The target is the outer-membrane lipoprotein LolB: MAAVAGRAWRRLAGAAMLLALAACGTLPQPTGQPAADAFSRAGRFAITATETSDGTQQAVQGGFVWRDDGNRYQLDLTTPLGSTEARVEGQPGAAMLTRSNGTRMQAPDPDSLAEDALGSPVPVSGLRDWLRGKPGEPAPQALQSDAQGHPASFTQRGWQARLSRYDAQGPQLLVLERLEGTRRIVVRLVVDSP

The starting binder is a nanobody of 123 residues: QVQLVESGGGLVQAGGSLRLSCAASESLSGFLAIGWFRQAPGPEREFVATISIATGITYYRNSVKGRFTISRDNAKNTVYLQMNNMKPEDTAVYYCAAESLDNDLRIIGYNYWGQGTQVTVSS

The two are predicted to dock like this:
Amino acid sequence: MAAVAGRAWRRLAGAAMLLALAACGTLPQPTGQPAADAFSRAGRFAITATETSDGTQQAVQGGFVWRDDGNRYQLDLTTPLGSTEARVEGQPGAAMLTRSNGTRMQAPDPDSLAEDALGSPVPVSGLRDWLRGKPGEPAPQALQSDAQGHPASFTQRGWQARLSRYDAQGPQLLVLERLEGTRRIVVRLVVDSP
Amino acid sequence: QVQLVESGGGLVQAGGSLRLSCAASESLSGFLAIGWFRQAPGPEREFVATISIATGITYYRNSVKGRFTISRDNAKNTVYLQMNNMKPEDTAVYYCAAESLDNDLRIIGYNYWGQGTQVTVSS
């Protein structure tokens, strides 16, 4: 009974999807067809943490690749030379960090995992929307748009965000700023051209 | 090309005041932060003060808190450092520096620097 239930849990996750498939047979498959929110963006990042009392600064930089099928996301963090150092992946409510040494950690949200990997707060949960230039929940505060109507400046999730250099998919420059205690955190993402 | 031009340096007696100005060649809204650094004889520039352009929040090195005030005038594209109750230890070349919103990540932090202005505090 318990051993069959344990194997059935993976089948239950698939069976929940299979039950929907068995009920209809014509339902769209999430993995076989891009969702409306599917996207991919890649580029470089820099994170700077500055102690406000003495200006002491710590920094990390590298590359990133965001792959998103509308349901699951995958954020690869790479060295400047392109090797994957860490991967944060998941869906709402369930995230996993995998490091290059094989170490794995799970959490309900990706932000704590990214902070563990990078040594600084990073709002991965907001980046899903911001990389497309579409602020989501919770509603952004102090929203200002550029001359073309794109979101350009706003506060959301405790971050002051500035988005610019829009291409057809979203902004190519993201600058995120937050005061965390006595530290000023700045996250920059520069997205490659398609 | 962004240019930062410092002015207002000079000689002052201990306990006196000076105001430094940093004029930017373009709107301050193009920067994330603008600040002041100083270099006395020695290898490293020392943080003095900065202002975040987006938030207006100011940050000071502990040794200058209560004596120095950073401020800005957006209409003049200028950032100021008011230095009061000056001490011989404040003697240095003072540099204005800016962190651009629009950079390519080759220089983390402050990517534009002025040429500096000498401040000398006599006892």

Numbering is sequential along each chain, with no antibody scheme. The site lies mostly on LolB's strands, where hydrophobic Val175, Val186 and Val190 sit among Arg162, Arg165, Arg184 and Arg188. The nanobody's CDR1 and CDR3 loops cover these valines, CDR2 reaches LolB's Glu177, and the framework meets a target loop around Ser53. Every structure and outcome here is computational, so prediction decides each verdict and nothing is assayed.

The first candidate is Leu32Asn, replacing a CDR1 leucine that rests on LolB's Val175 and Val186. Here is the call: predicted binding is sharply down from the starting design, which remains the baseline for comparison. No reliable binding arrangement emerges, plausibly because a polar amide makes a poor partner for valines.

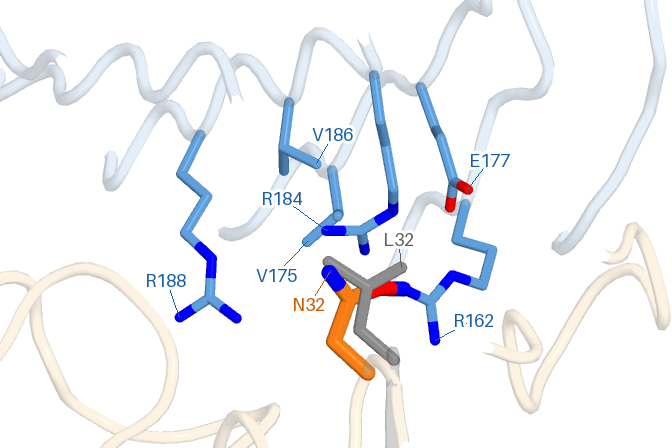
Leu32Asn near LolB's Val175 and Val186, with the old side chain gray, the new one orange and target residues blue. Throughout, dashed lines are the polar contacts of just the one model drawn; a bond that most other predictions lack is treated as absent in the text.

Ala54Pro changes a CDR2 alanine lying against LolB's Arg162. Modelled binding under this substitution is impaired. The nanobody's placement becomes uncertain; proline's ring may restrict the backbone in a way this loop accommodates poorly.

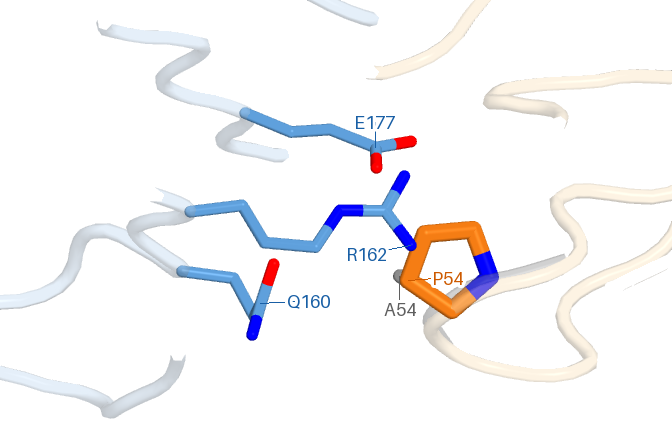
Ala54Pro laid onto the earlier pose, near LolB's Gln160, Arg162 and Glu177.

Leu101Lys alters a CDR3 leucine that sits against LolB's Arg162 and Val175 and hydrogen-bonds through its backbone to Arg188. Relative to the baseline, it makes the predicted interaction much weaker. No convincing pose remains, and a likely cause is the positive charge introduced beside target arginines.

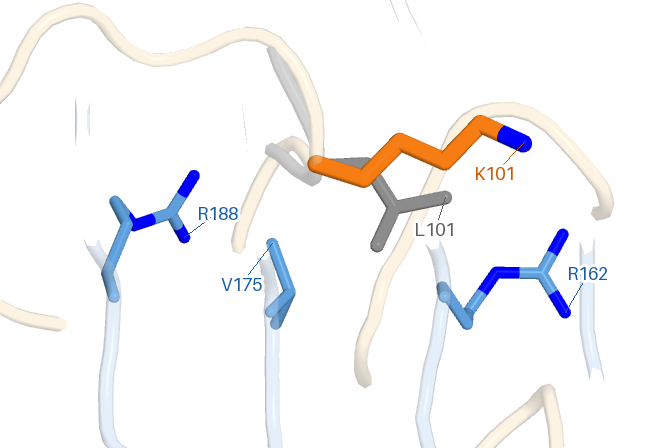
Leu101Lys beside LolB's Arg162, Val175 and Arg188.

Ala33Ser adds a hydroxyl to a CDR1 residue that only grazes LolB's Arg184. Following this substitution, the computed complex shows greatly improved binding, and Ser33 enters the baseline. The serine still only grazes Arg184, while binder Glu99 loses its salt bridge to LolB's Arg188. The contacts do not explain the gain.

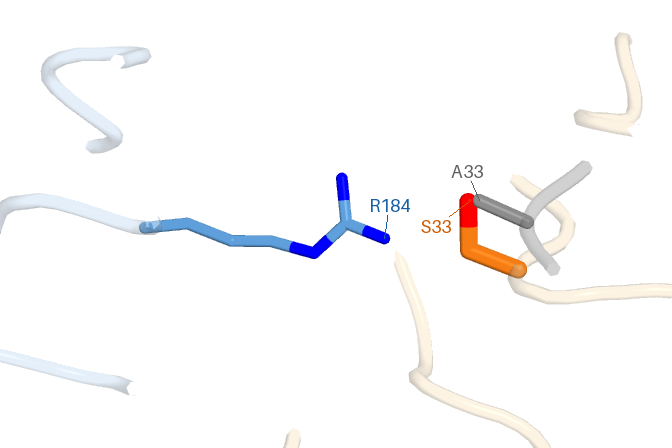
Ala33Ser beside LolB's Arg184.

Asn103Phe replaces a CDR3 asparagine now in light contact with LolB's Leu173, Arg188 and Val190. With it included, the binder is expected to underperform the baseline. The ring settles against target Val175, Arg188 and Val190, and binder Glu99 regains its bridge to Arg188. However, binder Ser100 and Leu101 lose their backbone hydrogen bonds to that arginine, suggesting that the added bulk displaces the loop.

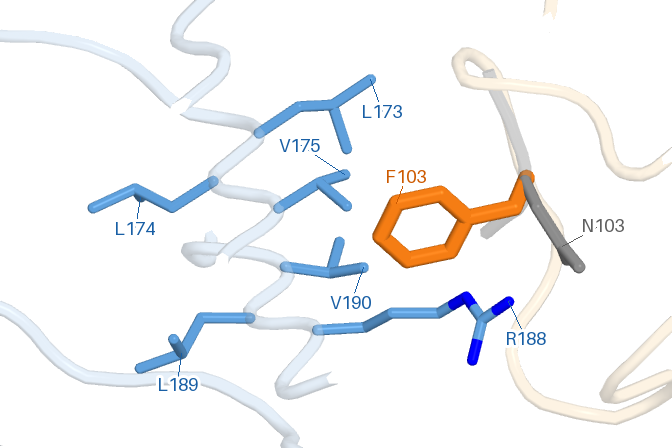
Asn103Phe among LolB's Leu173, Val175, Arg188 and Val190.

Thr55Ser removes a methyl group from a CDR2 residue resting on LolB's Gln160. The call is that predicted binding is up, and Ser55 is carried forward. The serine hydrogen-bonds to Gln160, perhaps because its hydroxyl can orient more freely without the methyl.

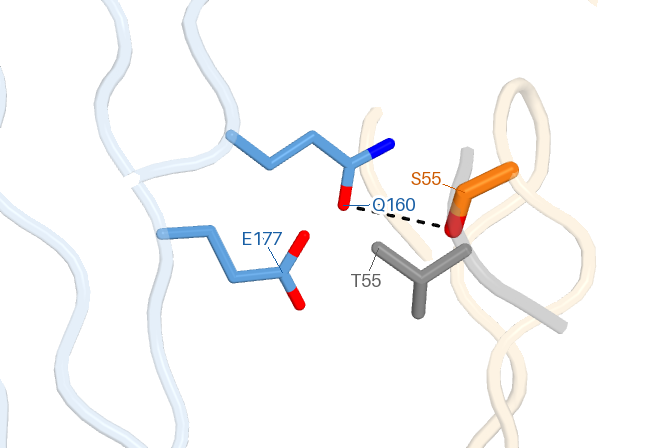
Thr55Ser near LolB's Gln160 and Glu177.

Next comes Leu32Met + Ser52Val + Glu99Ser + Asp104Leu. In the baseline, Leu32 covers LolB's Val175 and Val186, Ser52 hydrogen-bonds to its Glu177, and Glu99 pairs with its Arg184. Asp104 has a salt bridge to target Arg165 and a backbone hydrogen bond to Arg44. Predicted binding under this combination is impaired. The nanobody adopts a different pose, with Met32 against LolB's Ala94, Ala107 and Pro108. Losing polar partners for the original site may explain the move, but no single substitution can be blamed.

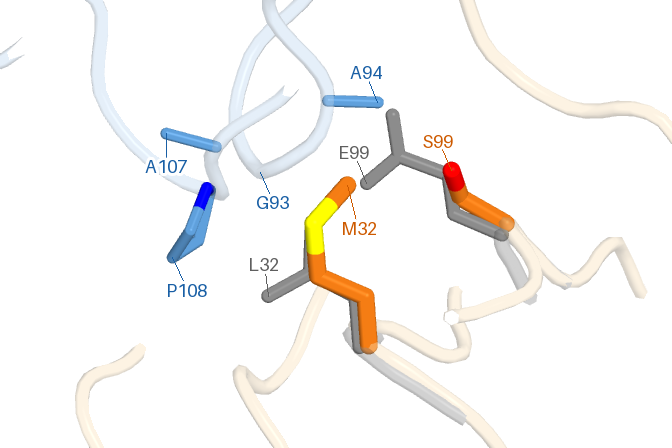
Leu32Met + Glu99Ser, with the old binder laid onto the new pose, near LolB's Ala94, Ala107 and Pro108.

Leu32Val shortens the side chain covering LolB's Val175 and Val186. Against the baseline, it makes the modelled interaction much weaker. Valine keeps only the Val175 contact, and although hydrogen bonds form elsewhere, binder Tyr59 loses its bond to target Glu177. With these neighbours, leucine's reach seems to matter.

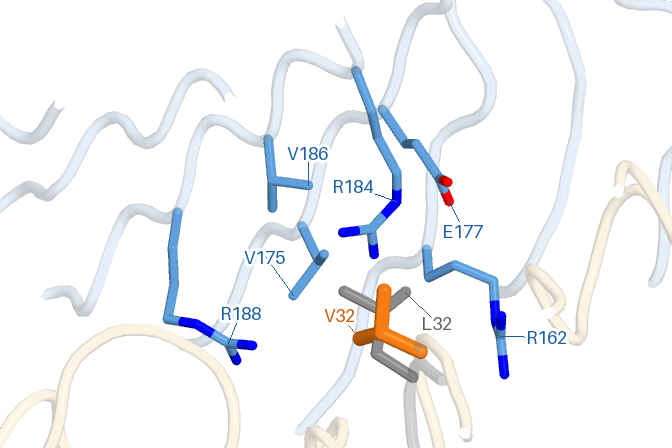
Leu32Val near LolB's Val175, Glu177 and Val186.

Ile108Val trims a CDR3 residue nestled against LolB's Ala46, Thr48 and Gln61. Following the substitution, the predicted complex shows impaired binding. Valine holds no steady contact with the target, probably because it falls short of that surface.

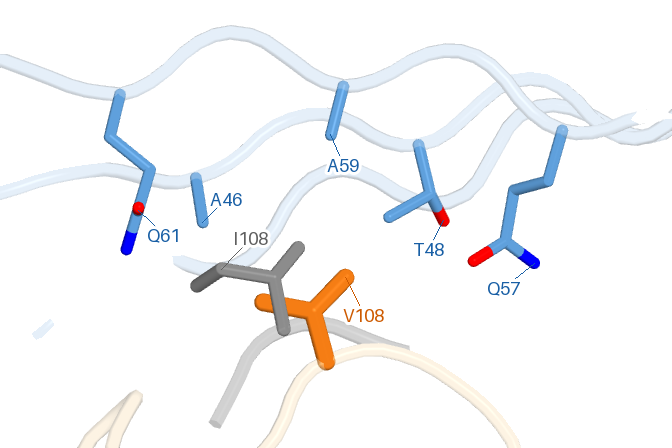
Ile108Val near LolB's Ala46, Thr48 and Gln61.

Leu32Ser + Ser33Tyr + Ser100Ala + Ile108Val revisits the hydrophobic contacts of binder Leu32 and Ile108. It also changes Ser33, which brushes LolB's Arg184, and Ser100, whose backbone bonds to LolB's Arg188. With these included, the binder is expected to fall far below the baseline. It cannot be placed reliably. Lost hydrophobic contact would fit the earlier candidates, though the individual effects cannot be separated.

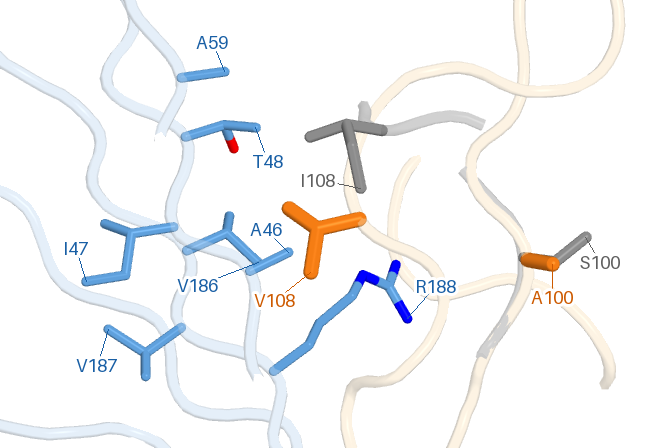
Ile108Val + Ser100Ala laid onto the earlier pose, near LolB's Ala46, Thr48 and Arg188.

Tyr110Phe removes the hydroxyl from a CDR3 tyrosine that skims LolB's Gln57 and Arg184. Here the call is that computed binding is sharply down. Phenylalanine skims only Gln57, and framework residues Phe47, Arg61 and Asn62 lose contacts with target Thr50, Asp54 and Thr52, respectively. The hydroxyl may help set the nanobody's orientation despite making little contact itself.

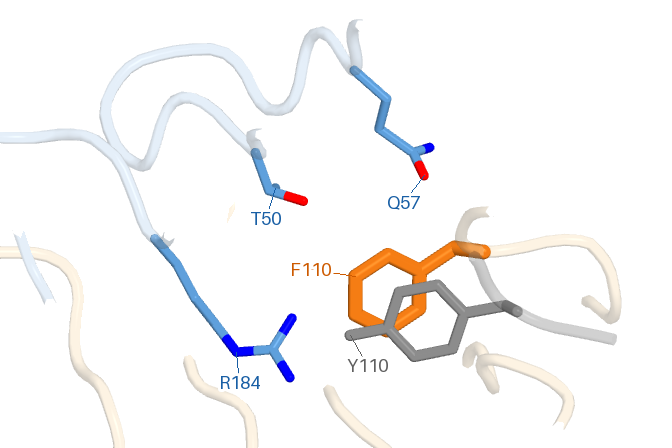
Tyr110Phe near LolB's Thr50, Gln57 and Arg184.

Ser33Glu puts an acid where serine lightly touches LolB's Arg184. Modelled binding under this substitution is impaired. Glutamate does form a salt bridge with Arg184, but binder Thr50 loses contact with that arginine, and binder Tyr59 trades its hydrogen bond to target Glu177 for one to Arg184. The rearrangement may cost more than the bridge provides.

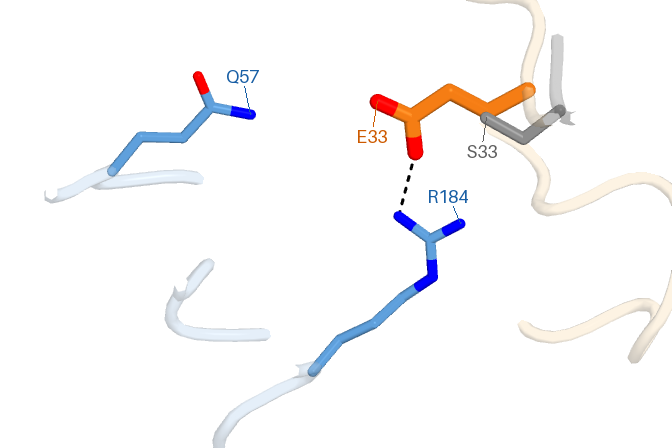
Ser33Glu beside LolB's Gln57 and Arg184.

Glu99Pro replaces the CDR3 glutamate paired with LolB's Arg184. Relative to the baseline, it makes the predicted interaction far weaker. No dependable pose is found. Losing the charge is a likely cause, possibly compounded by proline's rigidity.

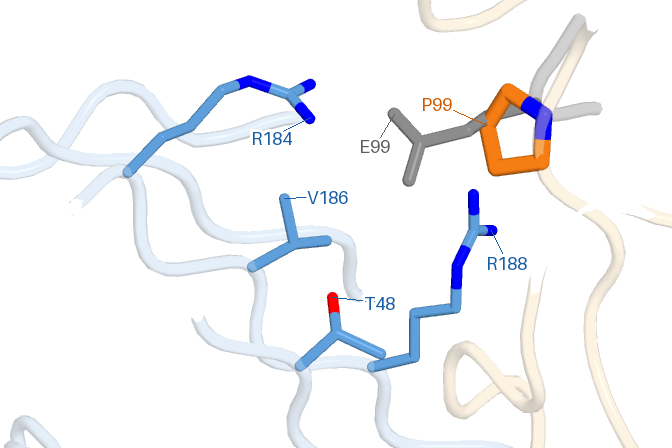
Glu99Pro laid onto the earlier pose, near LolB's Arg184 and Arg188.

Ala54Gln + Ser55Gln + Glu99Trp + Tyr110Gln spans CDR2 and CDR3. Beforehand, Ala54 grazes LolB's Arg162, Ser55 bonds to its Gln160, Glu99 pairs with its Arg184, and Tyr110 skims its Gln57 and Arg184. Following these substitutions, the computed complex shows severely impaired binding. Its arrangement is uncertain. Removing the acid may contribute, but so may any of the other changes.

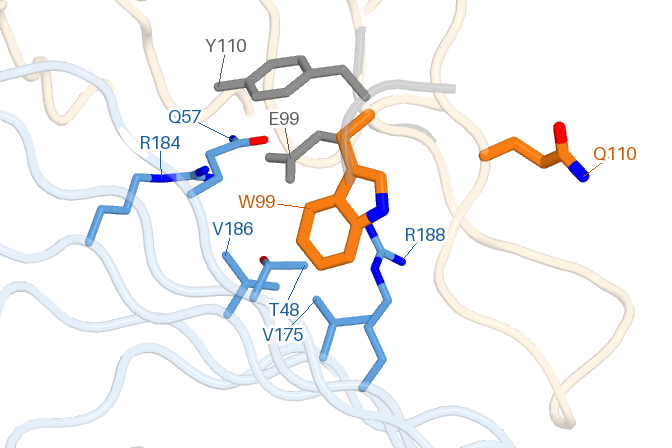
Glu99Trp + Tyr110Gln laid onto the earlier pose, near LolB's Gln57, Arg184 and Arg188.

Leu32Val + Ala54Gly + Asn103Gln + Arg106Asp involves all three CDRs. Leu32 covers LolB's Val175 and Val186, Ala54 grazes its Arg162, Asn103 brushes its Arg165, Leu173, Arg188 and Val190, and Arg106 has no steady partner. With this set included, the binder is predicted to outbind the baseline, and all four substitutions are kept.

Val32 rests on LolB's Val175 and Gln103 on its Arg188, while Gly54 and Asp106 touch the target only lightly. The backbones of binder Ser29 and Phe31 gain hydrogen bonds to target Arg162. Since Leu32Val alone does badly, its companions apparently compensate. Glycine may make room, and reversing the charge at 106 may suit an arginine-rich site, but neither is tested alone.

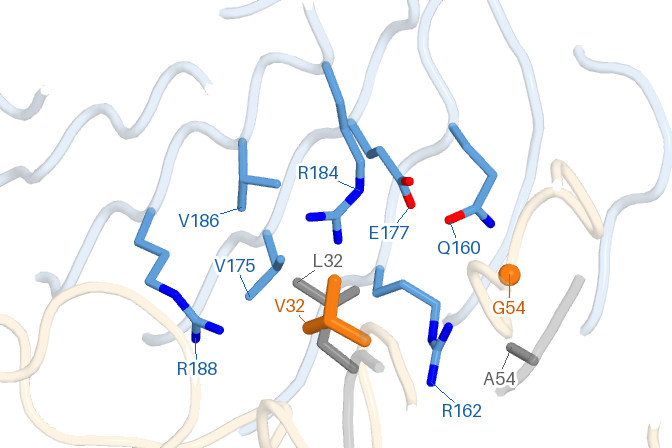
Leu32Val + Ala54Gly near LolB's Gln160, Arg162 and Val175.

Glu99Asn puts a shorter, neutral amide in place of the glutamate, which now bridges to LolB's Arg184 and Arg188. The call is that predicted binding is far down. The nanobody has no reliable placement. Asparagine lacks proline's backbone constraint, so this strengthens the inference that glutamate's charge and reach matter.

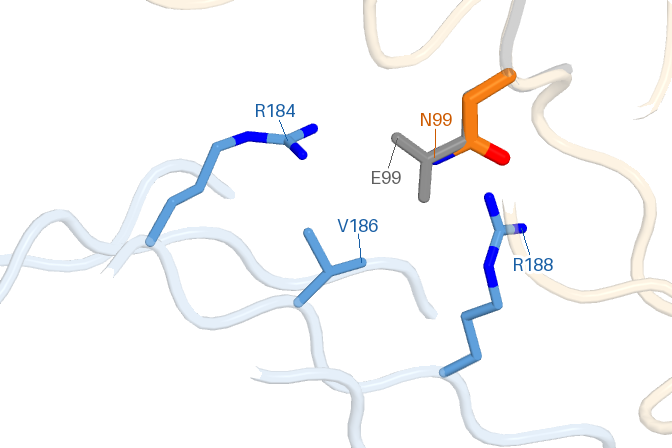
Glu99Asn laid onto the earlier pose, near LolB's Arg184, Val186 and Arg188.

Ile108Tyr enlarges a residue now lying against LolB's Gln57 and Ala59. Computed binding under this substitution is impaired. Tyrosine retains only the Ala59 contact, and binder Asn62 and Leu105 lose backbone hydrogen bonds to target Ser53 and Gln61, respectively. Together with Ile108Val, this suggests a space suited to isoleucine's size.

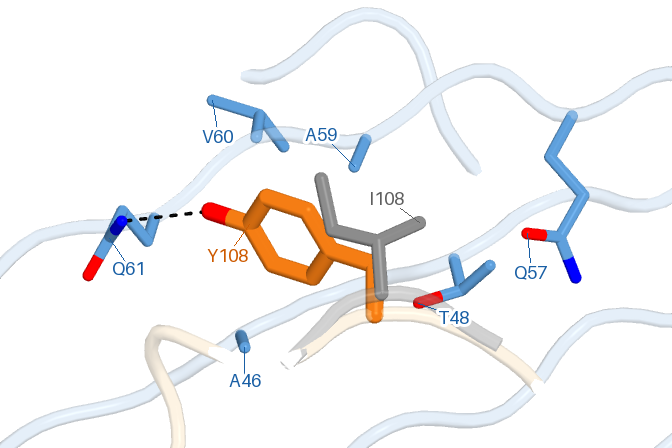
Ile108Tyr near LolB's Gln57, Ala59 and Gln61.

The best design overall carries Leu32Val + Ala33Ser + Ala54Gly + Thr55Ser + Asn103Gln + Arg106Asp. Its interface is confidently modelled, and its predicted binding is far better than the starting nanobody's.

Its sequence is: QVQLVESGGGLVQAGGSLRLSCAASESLSGFVSIGWFRQAPGPEREFVATISIGSGITYYRNSVKGRFTISRDNAKNTVYLQMNNMKPEDTAVYYCAAESLDQDLDIIGYNYWGQGTQVTVSS

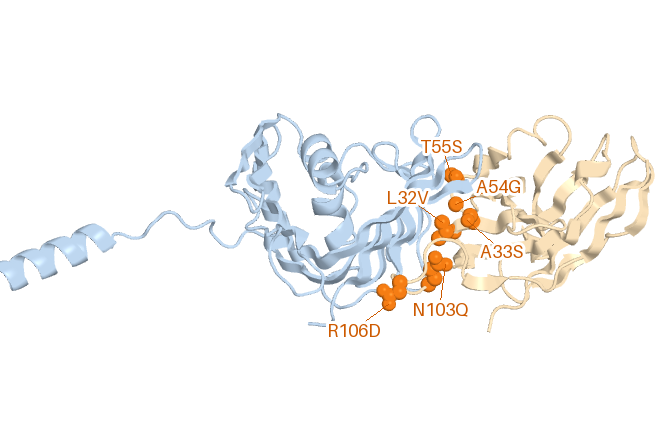
The whole final complex, with LolB pale blue, the binder pale orange and side chains that differ from the start as orange spheres.

The predictions favor a binder that offers acids to LolB's arginines and aliphatic side chains to its strand surface. Binder Glu99 pairs with target Arg184 and Arg188, and Asp102 with target Arg165. Leu101 covers LolB's Val175, Leu105 lies against its Phe45 and Val190, and isoleucine suits position 108 better than valine or tyrosine. Position 32 favors leucine, or valine when accompanied by Gly54, Gln103 and Asp106. Serine is preferred at 33 and 55 and tyrosine at 110, while binder Ser52 bonds to target Glu177 and framework Phe47 and Asn62 hold the target loop around Ser53.

The predictions disfavor removing the acid at 99 or placing a polar residue at 32, glutamate at 33, proline at 54, lysine at 101 or phenylalanine at 103. They also favor preserving the backbone hydrogen bonds from binder Ser100 and Leu101 to LolB's Arg188, and weighing any new contact against those it displaces.